Interviewer: A tryptophan on a loop marks this site on the nitroreductase family deazaflavin-dependent oxidoreductase of Nocardia uniformis, the target of an 80-residue minibinder.

The target sequence is: MNGRIGGHLPGWPSARILLLDHIGAKSGIHRTSPLMYHDEGEFVAVVASKGGQPTHPAWFHNLKANPDTTIQIDSAVQRVRARVATDAERDSLWQRCVAFYPGYEFFQRITRGRKIPIVILEPRE

The starting binder is: QKKYKKKIIKVGGKSLEIQQPSPNDPYNFVLLDDDGEAIEFPVKNAKTPEDLKDLEFILSFFLSKKDTDKFIKKARKILQ

Predicted starting complex, target first:
């Protein structure tokens, strides 16, 4: 019996989980992290909120160092390239992300000045 | 009234933070690993056992069934 890998969250019908592959920027260790993602059609967005902690999550740094990676949504593995959303892109995405999960607004308030980044995952060949 | 309630449950080298930003807000569930990476997920409410199934699913990537059950049991007590 396999478990569900990525996909729909029953208690939050619009929210979904992907599995993000990333490589430790210093260690080189392969990691896989489950993250809520936001489907923007031509790309997905992931929010580096880290539960409101004052530092960026490790996966954010790892994706900056090694932006070509893979994600898994349900059974589908996709090749993606990560990039940090520009300020203009972030402002628009943030509003939509907060609409799905108001907790992002709370996390932003308690980070003690860390502006929570949004990472865009674009399909690649 | 600025109330920020946080409870931390530690099992198997992982910590689960359960946060309630204010009494009228839904809970935020944040899983912290040993490296300080935070993986958060929304739980709209925690009124029924079904409301914690998303938490159970996410925890299963990182914990044994036994440790997952332990986290869920403690989480239910905090939320009731």
């Amino acid at each position: 019996m396999n478990g569900r890998i990525g996909g729909h969250l029953p208690g939050w019908p619009s929210a979904r989980i992907l599995l993000l592959d990333h490589i430790g920027a210093k260690s080189g260790i392969h990691r896989t992290s489950p993250l809520m993602y936001h489907d923007e059609g031509e790309f997905v967005a992931v929010v580096a909120s880290k539960g409101g902690q004052p530092t960026h999550p490790a996966w954010f740094h790892n994706l900056k160092a090694n932006p070509d990676t893979t994600i898994q949504i349900d059974s589908a593995v996709q090749r993606v390239r990560a990039r940090v959303a520009t300020d203009a892109e972030r402002d628009s995405l943030w509003q939509r992300c907060v609409a799905f999960y108001p907790g992002y607004e709370f996390f932003q308030r308690i980070t003690r000045g860390r502006k929570i980044p949004i990472v865009i995952l674009e399909p690649r060949e | 009234q600025k109330k920020y309630k946080k409870k931390i449950i530690k099992v198997g080298g992982k910590s689960l933070e359960i946060q309630q930003p204010s009494p009228n807000d839904p809970y935020n569930f944040v899983l912290l690993d040993d490296d300080g990476e935070a993986i958060e997920f929304p739980v709209k409410n925690a009124k029924t056992p079904e409301d914690l199934k998303d938490l159970e699913f996410i925890l299963s990537f990182f914990l044994s069934k036994k440790d997952t059950d332990k986290f869920i049991k403690k989480a239910r007590k905090i939320l009731q």

How do they meet?

Designer: All structures and binding effects here are computed rather than measured, and may be mistaken. The binder's fourth strand runs past target S33, P34 and S49, and its third strand reaches target Y101 and F107. The following binder residues P42 and K44 form part of a loop against that tryptophan, W12, while the first helix covers target I5, L9 and I17. Each variant is compared with the parent, the best design so far.

Interviewer: Does E17I+Q19E+E37L make the binder bind better?

Designer: No, it is predicted to bind worse. In the parent, binder Q19 hydrogen-bonds to the target's G51 backbone, and binder E37 to target S33. Leucine cannot make that side-chain bond, which may matter, but the variant has no reliable placement to inspect.

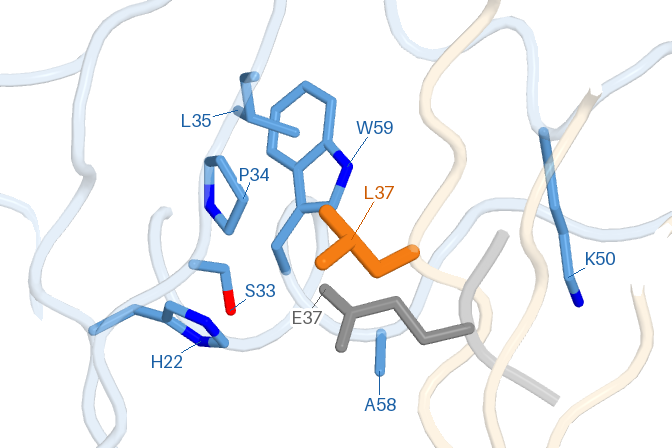
E37L is shown near target S33 and W59, with the old side chain gray, the new one orange and target residues blue. The close-ups each come from a single predicted structure, whose polar contacts are dashed; a bond that most other predictions lack is treated as absent in the text.

Interviewer: Is V30I+E37R+I58V tolerated without loss of affinity?

Designer: No, predicted affinity drops, and the binding geometry is uncertain. Arginine reverses the charge at binder position 37, near target R31, while valine shortens the helix side chain resting on target I17. Either could cost something, as could extra bulk against target G51.

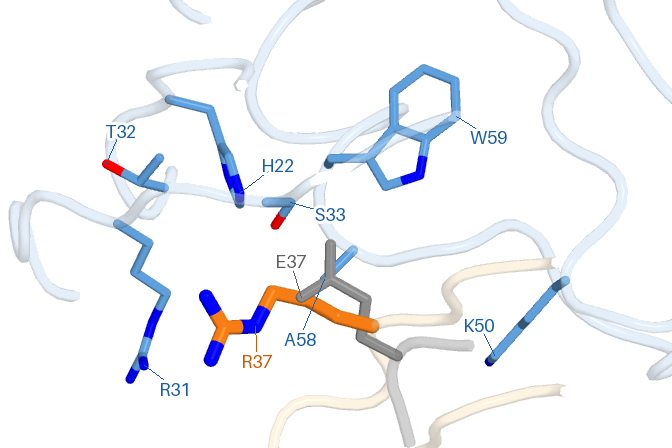
E37R is shown with target R31, S33 and W59.

Interviewer: Is N28S+E37Y+E40K worse at binding than the parent?

Designer: Yes, far worse in the prediction, with no dependable docking. All three original strand residues form hydrogen bonds: N28 to target Y101, E37 to target S33, and E40 to target S49 and the G51 backbone. Lysine cannot accept hydrogen bonds as glutamate does, one plausible cause.

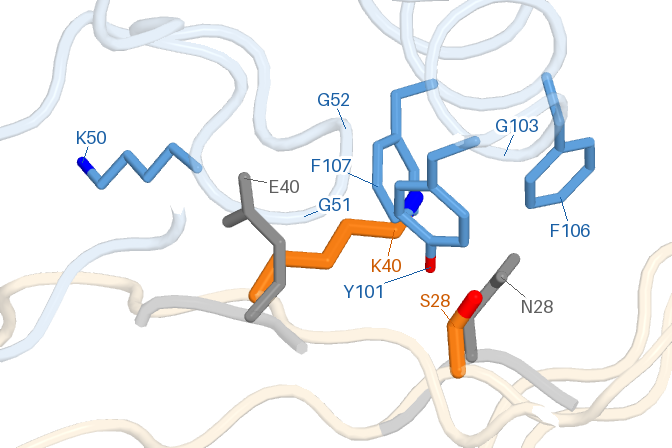
E40K and N28S are overlaid on the parent's pose near target G51, Y101 and F107.

Interviewer: How is binding affected by A38V+D54A+F61M?

Designer: Hardly at all, as modelled, so the parent stays. Valine keeps alanine's contact with target K50. In the helix, D54A gives up target L9 and a bond to the G11 backbone, while F61M trades target R4, I5 and L19 for P34. Those helix contacts seem negotiable.

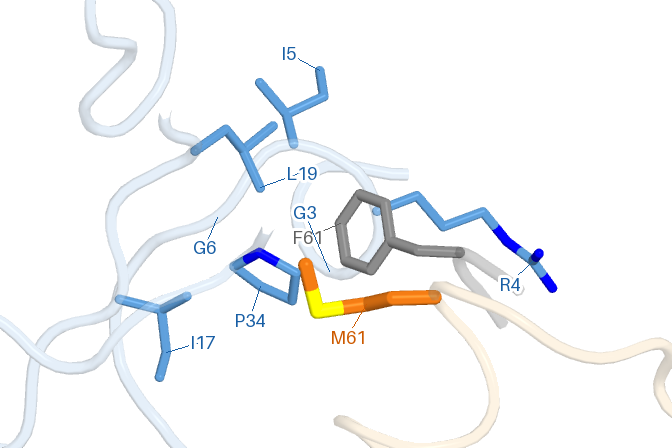
F61M is shown among target R4, I5, L19 and P34.

Interviewer: Does Q19V+E40R+V43I hold the target more tightly?

Designer: Seemingly not; its predicted grip loosens sharply, and no clear arrangement emerges. Binder Q19 and E40 both bond to the target's G51 backbone, and a nonpolar valine and a positive arginine are probably poor substitutes. Binder V43 only grazes target W12 to begin with.

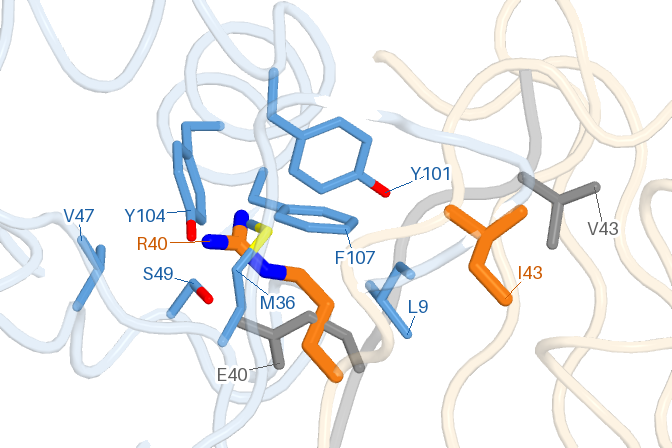
E40R and V43I are overlaid on the parent's pose near target M36, S49 and Y101.

Interviewer: Does E17D+N28F+L32Y improve binding?

Designer: Yes, predicted binding rises greatly, and this becomes the parent. On the third strand, F28 exchanges asparagine's hydrogen bond for broad packing over target Y101, P102, G103 and F106, a surface suited to an aromatic ring. Where leucine only brushes target Q53, Y32 lies against it and hydrogen-bonds to both Q53 and the K50 backbone. Binder D17 stays peripheral, while binder V30 gains target F107 and binder E37 gains target A58. The two rings probably drive the gain, though neither is tested alone.

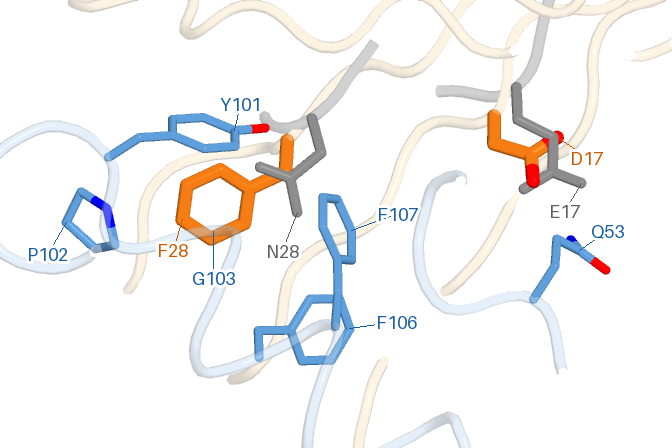
N28F and E17D are shown with target Q53, Y101, P102 and F106.

Interviewer: Can the binder take E40V+P42V+S64D without losing affinity?

Designer: No, it loses a great deal of predicted affinity. Binder E40's bonds to target S49 and the K50 and G51 backbone give way to a backbone pairing with target M36. Binder V42 sits on target A15 and F100 instead of W12, M36 and Y101. The whole binder shifts, and its Y4 leaves target F106 and I110, suggesting a lost anchor. Position 64 makes no lasting contact either way.

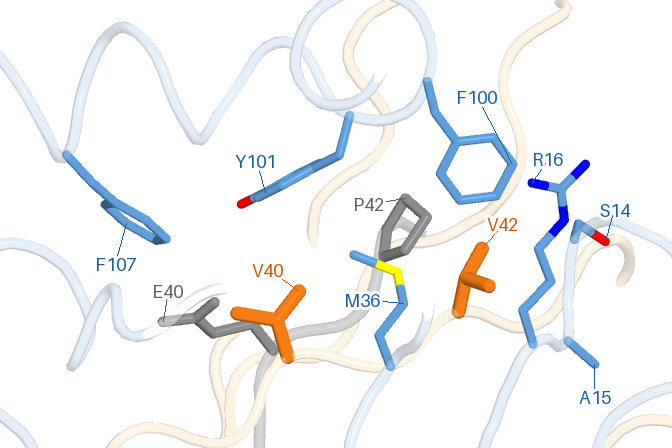
E40V and P42V are shown with target A15, M36, F100 and Y101.

Interviewer: Is P21R+I39F+F41M a weaker binder than the parent?

Designer: Yes, it is expected to be much weaker. In the parent, loop residue P21 rests on target F106, and strand residue I39 on target P34. A long charged chain and a bulky ring may fit those nonpolar spots poorly, but the variant's structure is too uncertain to tell.

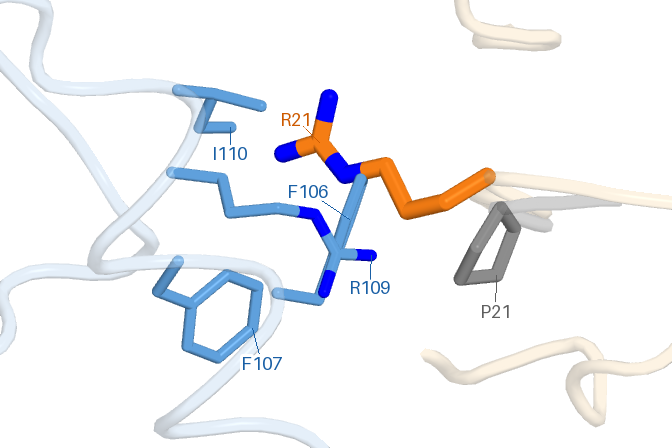
P21R is overlaid on the parent's pose beside target F106, R109 and I110.

Interviewer: What does F28I+I39Q+F61M do to binding?

Designer: It lowers predicted binding. Binder I28 touches target F106 and F107 but loses the ring's coverage of Y101 through G103. Binder M61 only skims target I5, where phenylalanine lies against M1, I5, L9 and P10. Binder Q39 still meets target P34, so reduced packing at the other positions is a reasonable explanation.

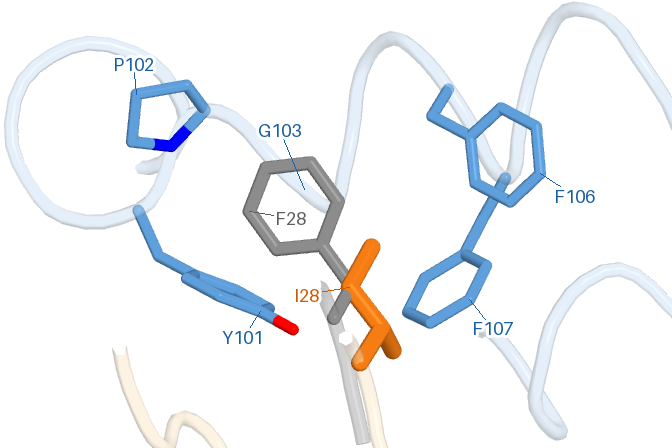
F28I is shown with target Y101, P102, G103, F106 and F107.

Interviewer: Does A38V+E40A+P42V tighten the hold?

Designer: Apparently not; the modelled hold is far looser, with no settled position. Alanine cannot reproduce binder E40's bonds to the target's S49 loop, and P42V removes a rigid ring beside target W12. A38V appears in an earlier neutral variant, so suspicion falls on the other two.

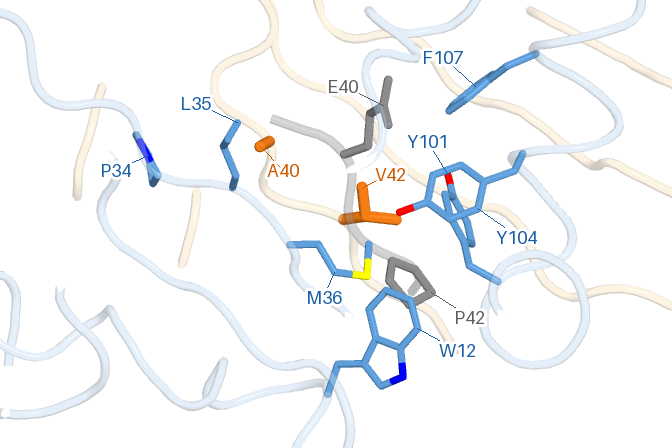
E40A and P42V are shown with target W12, M36, Y101 and F107.

Interviewer: Does V30F+P42I+F61Y bind the target better?

Designer: No, it is predicted to bind far worse. Each substitution enlarges a side chain already touching the target: V30 at target G51 and F107, P42 at target W12, and F61 around target I5. Crowding is plausible, although there is no trustworthy complex to confirm it.

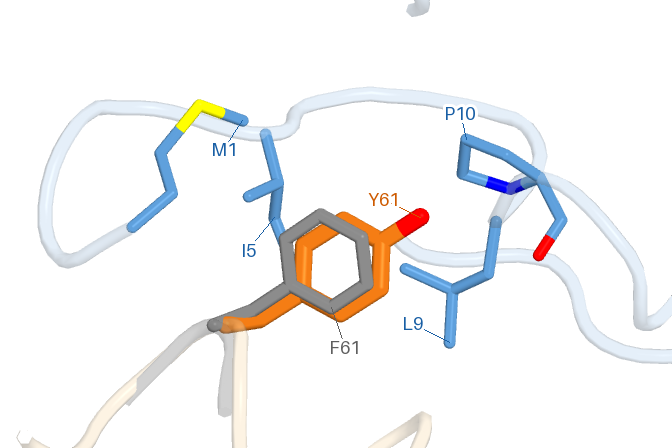
F61Y is overlaid on the parent's pose near target M1, I5, L9 and P10.

Interviewer: Is D17T+P42S+L63H tolerated?

Designer: Yes, with predicted affinity about unchanged, so the parent is kept. Binder S42 retains target Y101 but loses W12 and M36, while the backbone of binder F41 gains a hydrogen bond to target Y101, perhaps compensating. The other two positions have little contact. Proline at 42 therefore seems replaceable.

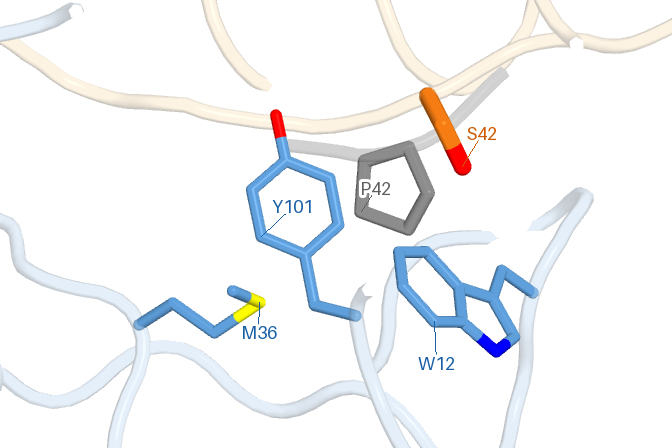
P42S is shown with target W12, M36 and Y101.

Interviewer: Does E37R+F57W+S60G fall short of the parent?

Designer: Yes, by a wide predicted margin. Binder R37 loses glutamate's bond to the target's A58 backbone and brings positive charge close to target R31. Binder W57 spreads beyond target P10 to G7, L9 and I17, and the binder shifts. Charge repulsion, or glycine loosening the helix, may outweigh the added packing.

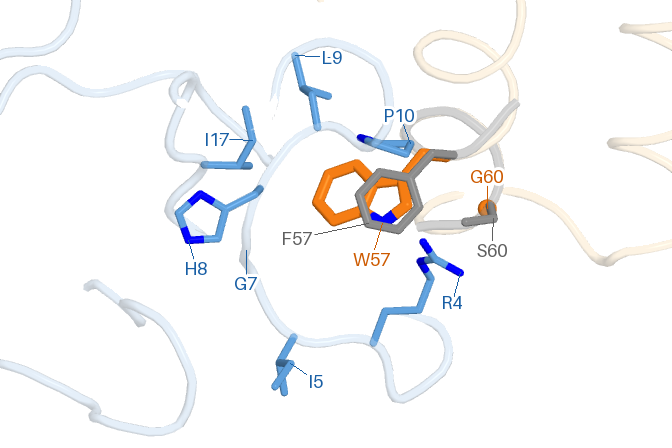
F57W and S60G are shown near target R4, L9 and P10, with the parent overlaid on the new pose.

Interviewer: How does binding respond to Y4Q+Y32R+I58V?

Designer: Negatively, in the prediction. Binder R32 keeps tyrosine's bonds to target K50 and Q53, so those contacts don't explain it. Binder Q4 loses target I110, however, and binder V58 loses target L9, which points tentatively to thinner hydrophobic packing.

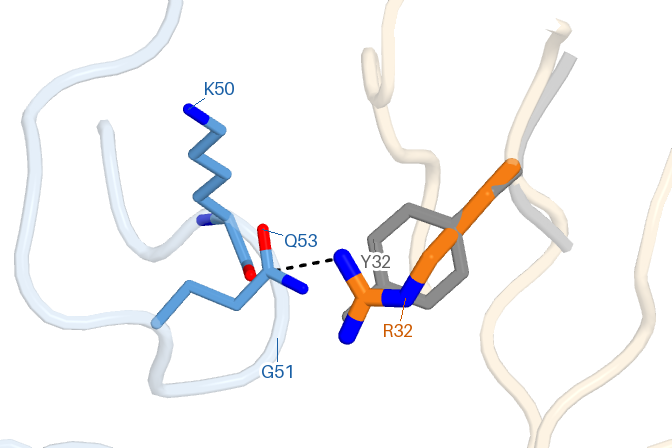
Y32R is shown with target K50, G51 and Q53.

Interviewer: Does F28E+F41S+F61W grip more firmly?

Designer: Seemingly not; its computed grip weakens. Binder E28 hydrogen-bonds to target Y101 but leaves P102 and G103, and a charge among aromatic rings is probably costly. Binder W61 keeps target I5 while trading M1, L9 and P10 for G6 and I17. Binder position 41 stays marginal.

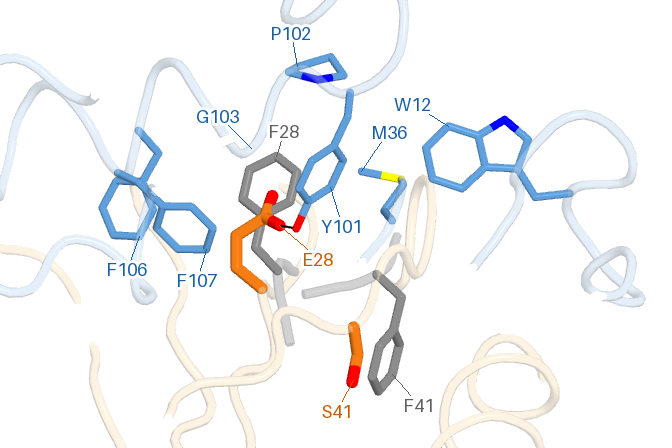
F28E and F41S are shown with target W12, Y101, F106 and F107.

Interviewer: Is binding better with K6Y+E40L+S60T?

Designer: No, it is predicted to be far worse, without a convincing bound arrangement. Binder K6 and S60 scarcely reach the target, making E40L the likeliest cause. Leucine offers bulk for target Y101 and F107, but no polar group for the S49 loop.

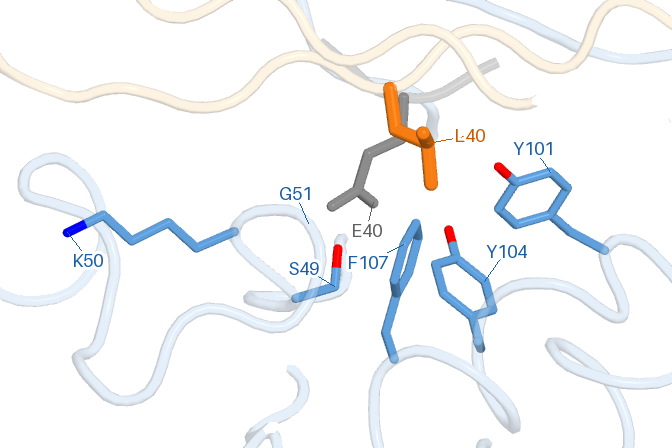
E40L is shown with target S49, K50, G51, Y101 and F107.

Interviewer: Does affinity survive F41L+F57I+F61V?

Designer: Yes, and predicted affinity even improves greatly, making this the parent. Three rings become smaller aliphatic groups. Loop residue L41 touches the target only lightly, I57 eases off target P10, and V61 keeps target I5 and L9. Binder K44 now lies against target F100 and bonds to its backbone, while binder E37 stops packing against target A58. Less bulk may let the binder seat better, but the contacts explain so large a gain only partly, and no substitution can be singled out.

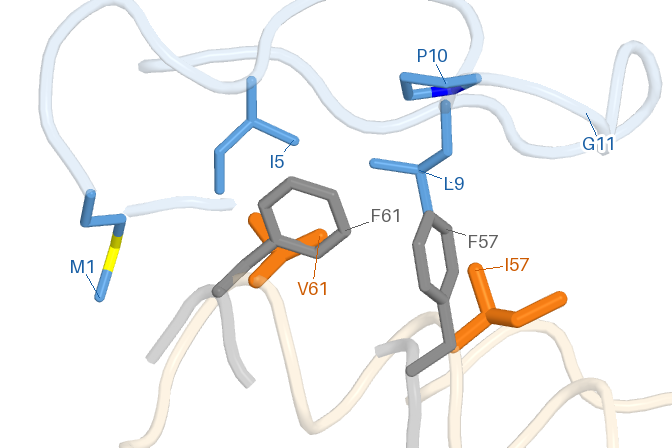
F61V and F57I are shown with target I5, L9 and P10.

Interviewer: Which design comes out best overall?

Designer: The one carrying E17D+N28F+L32Y and F41L+F57I+F61V. It is predicted to bind far better than the start, with a confidently modelled interface.

Its sequence is: QKKYKKKIIKVGGKSLDIQQPSPNDPYFFVLYDDDGEAIELPVKNAKTPEDLKDLEIILSVFLSKKDTDKFIKKARKILQ

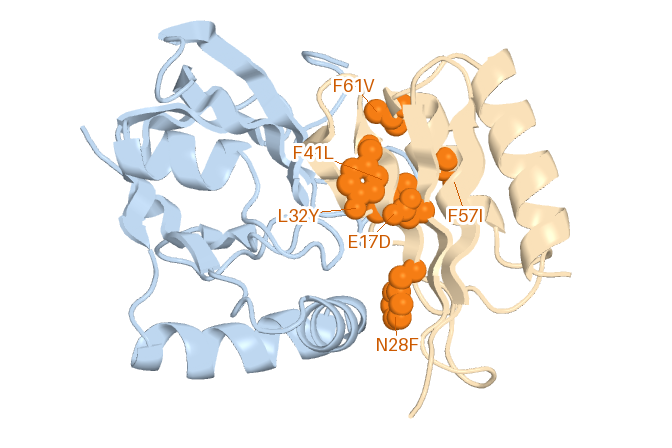
The final complex is shown with the target pale blue, the binder pale orange and side chains that differ from the start as orange spheres.

Interviewer: What does this target want from a binder?

Designer: The predictions favor glutamate at binder position 40, bonding to target S49 and the K50 and G51 backbone. Every variant replacing it, whether with a positive or a nonpolar residue, fares far worse, though always alongside other substitutions. They also favor phenylalanine at 28 over target Y101 through G103, and tyrosine at 32 against target Q53.

Around that core, they favor keeping binder Y4 and P21 on target F106, V30 on target G51 and F107, I39 on target P34, and I58 on target L9 and W12. Modest aliphatic side chains do well together at binder positions 41, 57 and 61, and position 42 accepts proline or serine.

The changes to avoid, judging from grouped substitutions, are added bulk at binder positions 30 and 61, valine or isoleucine at 42, and loss of the ring at 28. The predictions also favor keeping glutamate at 37, where a positive charge would sit close to target R31.